# Replacements in a minibinder against ribosomal protein uL10

The target was large ribosomal subunit protein uL10.

Target sequence: MTRNEKSEVIAKLESEFKNAQAIVVCDYRGLSVKKLEALRNAAREQNVKVQVVKNTLAKIALKNVEKEGMDLKDTNIYVWGEDQLSVTKVVAKFEETNQDLFKIKTAHIEGEVASVEKVKALSKMPSRDELIAMLLQVWNAPIQNFTIGLNALKEKKEQSA

Starting binder sequence: MSEEFVRRFREVLTFLPPELQEIMMEGFLEFADAIARGLPDDVLRRLKERGKRKYKRAFRERGYDGYVVDVVFDSMFEYRPLVARAARQ

This is the structural model for those sequences.
């Protein structure tokens, strides 16, 4: 790879990493070509990027956008996107279904290095639609109790009048 | 504020770490109170945007996306008649 070609890769990674909410670094060495393509397809569906990158190039890009600090050893695949929920769910789901072949190693999420435990915790957060549905149940639940309470209060006030 | 209403909202937040649960509770209680007092819609809208900025910053400082704050504040404003009723119990 020429100096110019390396520079172009770094510039592209900088542009994408700058806007990423989450960058997750994984061990993919146990994956067959078929399983790696499955990861790429799952990521594509969620607008999540997946790329094998030499650590030396990734380190330069990460440093230039102030997202350094991850311990980058051995061969890695980089998984990133603008939505931390989408990124963490893709990698956590894939690790769950491909145990021993694919491992989450480290991550950089919202301005700091993140543990595997945090990546997995984030992957369990509800989607926006799920959260909206949960909240609507909270807002609506007092309607039944409220109506019952209003009727009781009304009857009580009429009796004491 | 209704104890049952607050309890049910707090249960929604259990997917968050405890510190972020308390931060979100603070924003919820402040905005629910403003809604319950019947402040004008233009005032509530400004309080919503101010609250979103404040609490999204707090979430991001701890490595969490601010979408939870957005969804909570936007939903409370959209369904403010229901929120007002629940808060006044």

All structures described here were computed models of the complex, and all outcomes were predicted from them rather than measured.

Trial 1. The binder replacement Q to M at position 89 left the ranking about level with the starting design. In the binder's terminal loop, glutamine had only grazed target P142, whereas methionine packed against it. The added nonpolar contact brought no evident benefit, and the starting design remained the running best.

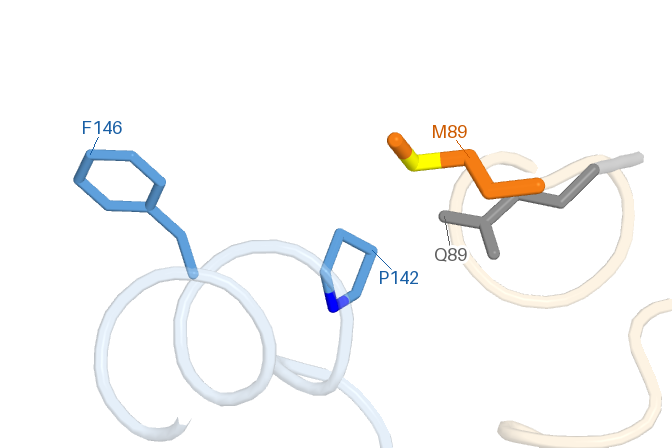
Q to M at binder position 89 is shown beside target P142 and F146, with the old side chain gray, the new one orange and target residues blue. Throughout, dashed lines are the polar contacts of just the one model drawn; the discussion ignores those that don't recur across predictions.

Trial 2. With R to A at position 8, the design ranked about the same as the running best and was not kept. In helix 1, arginine had lain against target V138 and A141, while the shorter alanine reached only V138. The long, charged side chain therefore seemed dispensable.

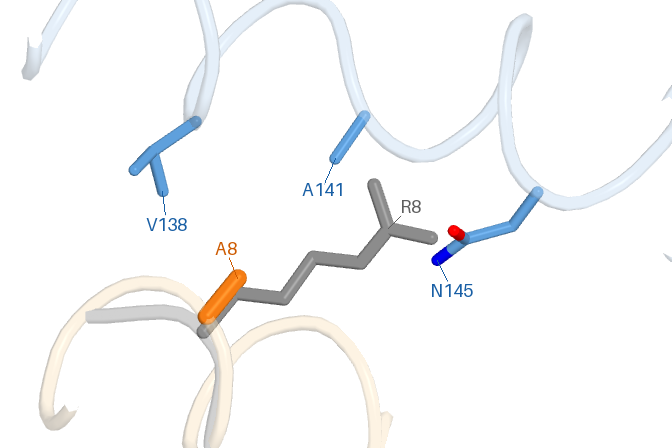
R to A at binder position 8 is shown with target V138, A141 and N145.

Trial 3. Combining Y to H at position 64 with L to F at position 82 made no appreciable difference to the ranking. Binder loop residue Y64 had rested on target K118, L122 and M125, but histidine found no stable partner, and binder D65 lost its hydrogen bond to target Q21. In helix 4, phenylalanine met target W139 as leucine had. Either the losses mattered little or the larger F82 offset them. Neither replacement was retained.

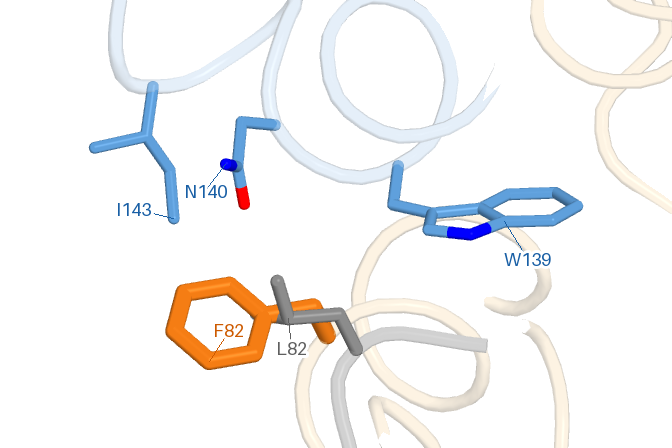
L to F at binder position 82 is shown with target W139, N140 and I143.

Trial 4. A variant carrying F to Y at position 15 and Y to N at position 67 ranked lower and was dropped. Binder loop residue F15 had contacted target M125, P126 and L131, of which tyrosine kept only P126. In helix 4, Y67 had packed against target L85, M125 and R128 and hydrogen-bonded to the P126 backbone, whereas asparagine made no lasting contact. The binder also shifted, and its D65 no longer bonded to target Q21 or lay near E110. Reduced aromatic packing around target M125 plausibly explained the decline, although the two replacements could not be separated.

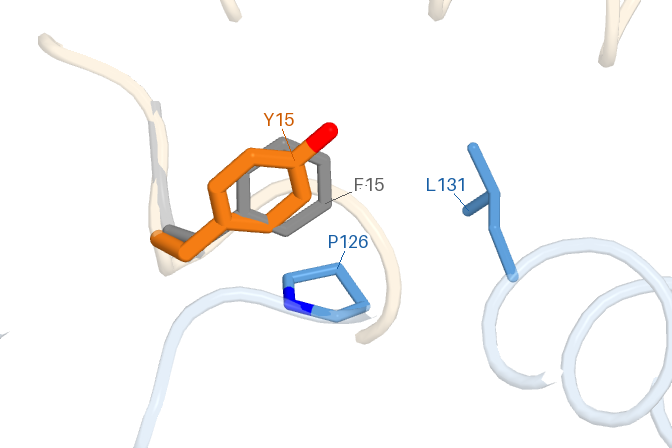
F to Y at binder position 15 is shown with target P126 and L131, the old binder superimposed on the new pose.

Trial 5. After R to F at position 8 and D to Y at position 65, the ranking was essentially unchanged, and the running best stood. Binder F8 reproduced the arginine's contacts with target V138 and A141. Binder loop residue D65 had hydrogen-bonded to target Q21 and Q84 and formed a salt bridge with R128, but it also sat near the like-charged E110. Tyrosine only packed against target Q84, so relief of repulsion may have balanced the lost polar contacts.

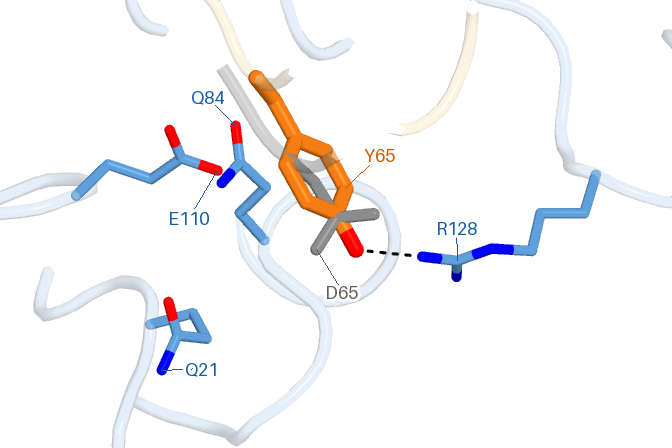
D to Y at binder position 65 is shown with target Q21, Q84, E110 and R128.

Trial 6. Together, F to I at position 15 and F to K at position 28 ranked far lower and were discarded. Binder F15 had covered target M125, P126 and L131, while F28 in helix 2 had leaned on target W139. The variant could not be placed reliably on the target, leaving its contacts unknown. Removing both rings and introducing a charge at a nonpolar contact was a likely cause, but neither replacement could be blamed individually.

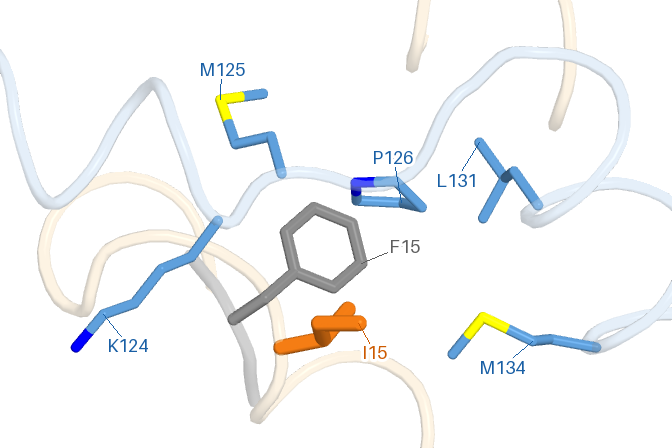
F to I at binder position 15 is shown with target K124, M125, P126, L131 and M134.

Trial 7. The pairing of F to L at position 9 and R to A at position 62 ranked on a par with the running best and was not adopted. In helix 1, F9 had packed against target L135 and W139, whereas leucine merely brushed L135 and V138. Target W139 gained a contact with binder A86 and lost its hydrogen bond to binder S75. Position 62, in helix 3, kept its hydrogen bond to target K118, as expected of a backbone interaction.

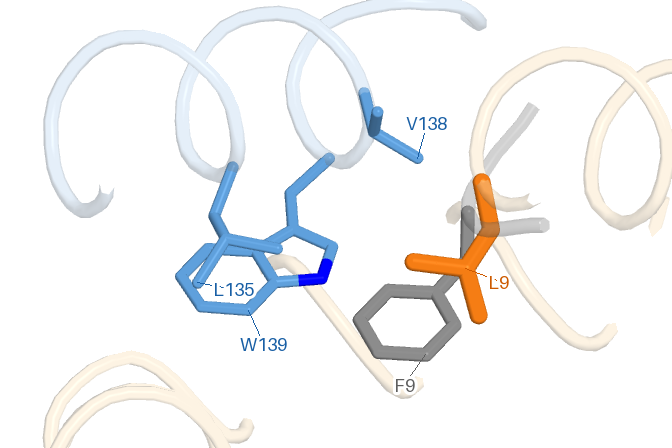
F to L at binder position 9 is shown with target L135, V138 and W139.

Trial 8. With Y to W at position 67, the design ranked higher and became the running best. Tryptophan gave up the tyrosine's contact with target L85 and its hydrogen bond to the P126 backbone, but it kept M125 and R128 and added packing against P126, S127 and L131. Binder D65 lost its hydrogen bond to target Q21. The broader indole ring apparently covered this target loop and the adjoining helix well enough to outweigh those losses.

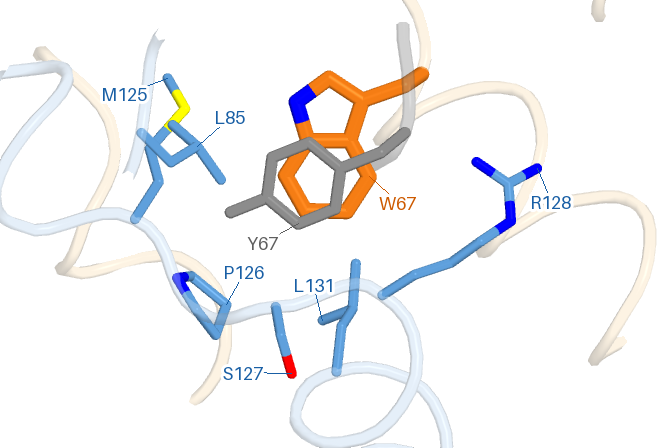
Y to W at binder position 67 is shown with target L85, M125, P126, S127, R128 and L131.

Trial 9. Adding P to K at position 17 and Q to E at position 89 gave a design that ranked lower than the new running best, so both were left behind. Of these binder loop residues, P17 had lightly touched target A121, and Q89 had by then settled against target I143. Neither charged successor held a contact, and binder Y64 came away from target L122 and M125. Weaker packing at both ends of the interface may have been responsible, with each replacement's share unresolved.

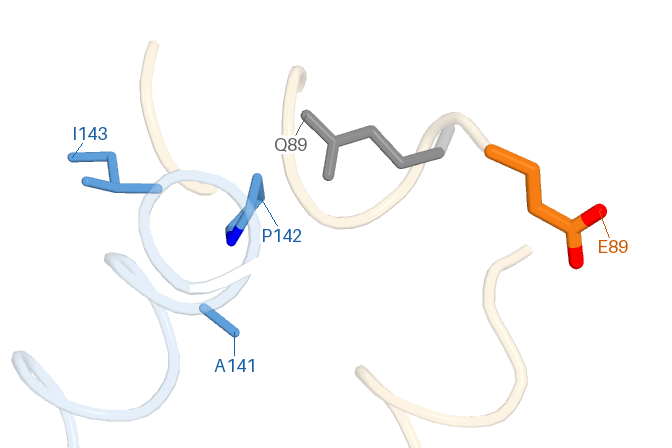
Q to E at binder position 89 is shown with target A141, P142 and I143.

Trial 10. The replacements F to L at position 5 and W to Y at position 67 jointly ranked lower and were not carried forward. In helix 1, leucine kept the phenylalanine's contact with target W139 but lost V138. Tyrosine recovered the hydrogen bond to the target P126 backbone while surrendering packing against P126, S127 and L131. Because this reversed trial 8, the smaller ring probably contributed, and any cost of binder L5 remained uncertain.

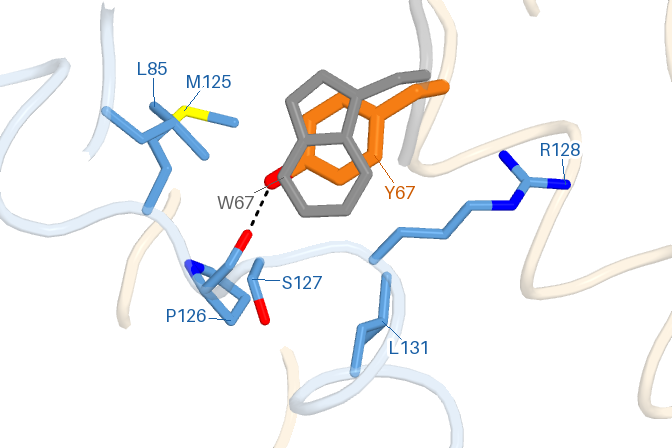
W to Y at binder position 67 is shown with target L85, M125, P126, S127, R128 and L131.

Trial 11. When D to I at position 65 accompanied Y to T at position 79, the design ranked lower and was set aside. Isoleucine removed the negative charge near target E110 but scarcely reached that residue. In helix 4, Y79 had packed against target L136 and W139, whereas threonine kept L136 and hydrogen-bonded to W139. Binder A86 gained contact with target W139, but binder Y64 lost target L122 and M125, and binder W67 lost target P126. This loosening around position 65 offered a possible explanation, without singling out either replacement.

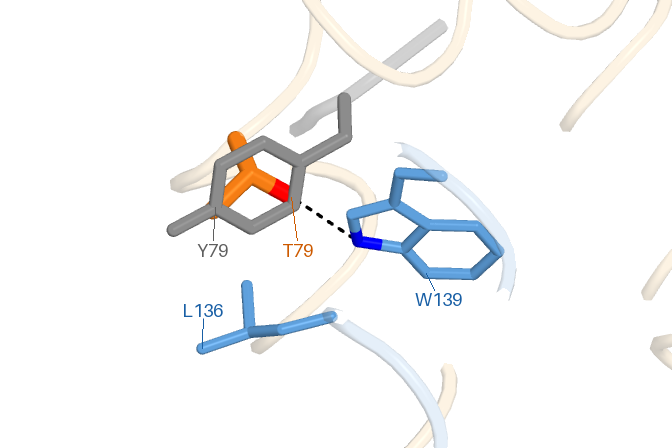
Y to T at binder position 79 is shown with target L136 and W139.

Trial 12. On its own, Y to N at position 79 ranked about level with the running best, which stayed in place. Asparagine lost the tyrosine's contact with target L136 but remained against W139. Binder S75 gained packing against target W139, as did binder Y64 against target A121. An aromatic ring thus appeared unnecessary at position 79.

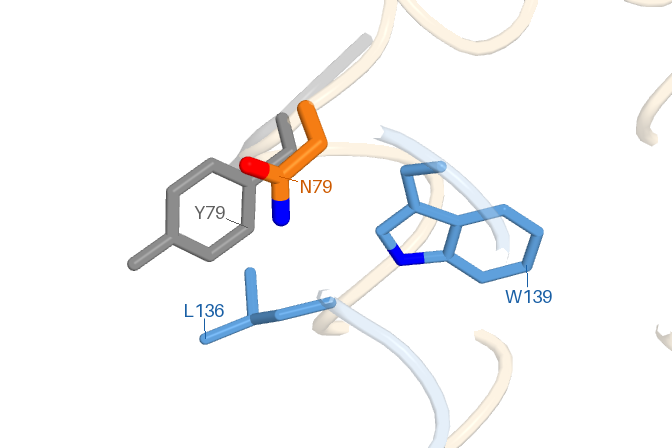
Y to N at binder position 79 is shown with target L136 and W139.

Trial 13. The design with D to N at position 65 and Y to N at position 79 ranked higher, and both replacements entered the running best. Where aspartate had placed a like charge near target E110, the neutral asparagine packed against it and formed a hydrogen bond. Binder N79 again touched target W139 without L136, and binder S75 again gained packing against that tryptophan. Since N79 alone had made little difference, the gain pointed to N65, at least in this combination. Its amide could donate a hydrogen bond to the carboxylate, an interaction not seen with tyrosine or isoleucine, which had also removed the charge.

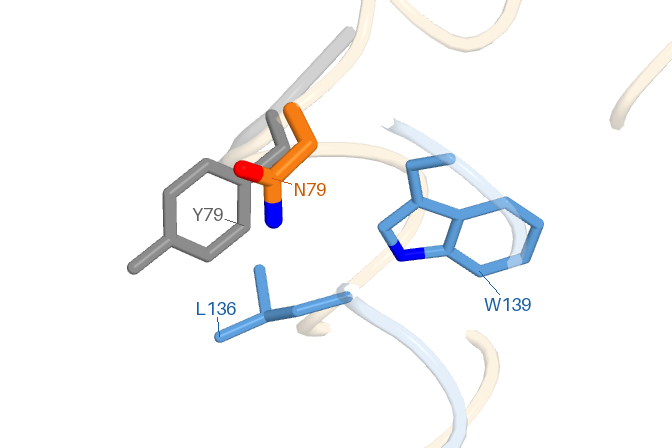
Y to N at binder position 79 is shown beside target L136 and W139.

Trial 14. Introducing V to E at position 72 produced a design that ranked far lower, and valine was retained. This helix 4 residue had sat against target L135, and with glutamate the model gave no dependable arrangement of the complex. The likely reason was the cost of burying a carboxylate against a nonpolar surface.

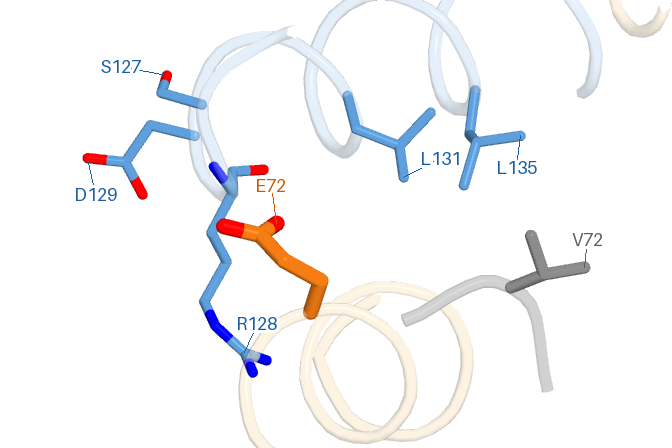
V to E at binder position 72 is shown with target S127, R128, D129, L131 and L135, the variant superimposed on the earlier design's pose.

Trial 15. The replacement Y to D at position 64 ranked far lower and was rejected. Aspartate held none of the tyrosine's contacts with target K118, L122 and M125. The losses spread: binder F15 left target L131, binder W67 left target M125, and binder G63 lost its backbone hydrogen bond to target K118. Histidine had also lost the tyrosine's contacts in trial 3, alongside another replacement, without a penalty. The negative charge or the wider disturbance was therefore a more plausible cause than the missing local packing alone.

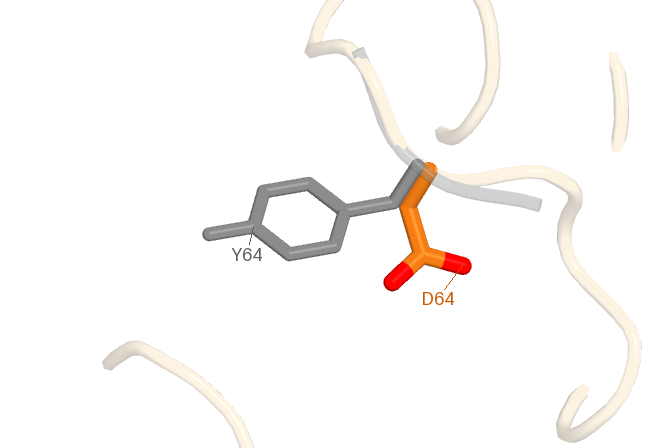
Y to D at binder position 64 is shown with the old binder superimposed on the new pose and no target residue close enough to draw.

The best design overall came from trial 13 and carried D to N at position 65, Y to W at position 67 and Y to N at position 79. It ranked higher than the starting design, and its interface was predicted with confidence.

Final binder sequence: MSEEFVRRFREVLTFLPPELQEIMMEGFLEFADAIARGLPDDVLRRLKERGKRKYKRAFRERGYNGWVVDVVFDSMFENRPLVARAARQ

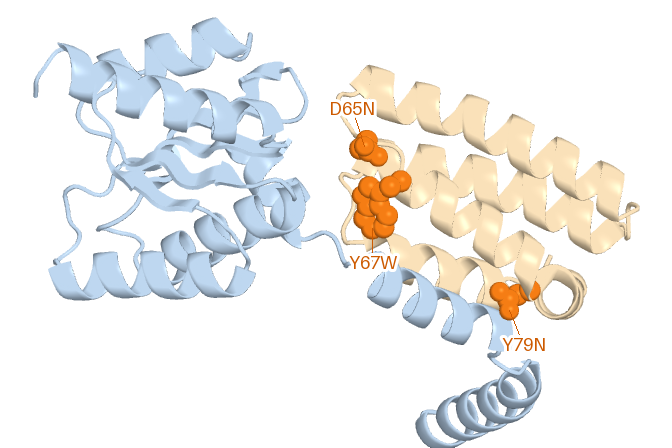
The final complex is shown with the target pale blue, the binder pale orange and side chains that differ from the start as orange spheres.

The predictions favored a largely nonpolar binder face spanning two areas of the target. Around target M125 to L131, they favored tryptophan at binder position 67, flanked by the aromatic F15 and Y64, with valines at positions 68, 71 and 72 extending the surface to target L135. Around target W139, binder F5, F9, F28, M76, L82 and V83 supplied hydrophobic packing and S75 a hydrogen bond, although none was tested alone. At binder position 65, a neutral amide able to hydrogen-bond to target E110 was preferred, while positions 8, 62, 79 and 89 each tolerated a quite different side chain. The predictions argued most clearly against acidic residues at binder positions 64 and 72, and also against paired replacements that disturbed F15 while removing the ring at position 28 or 67.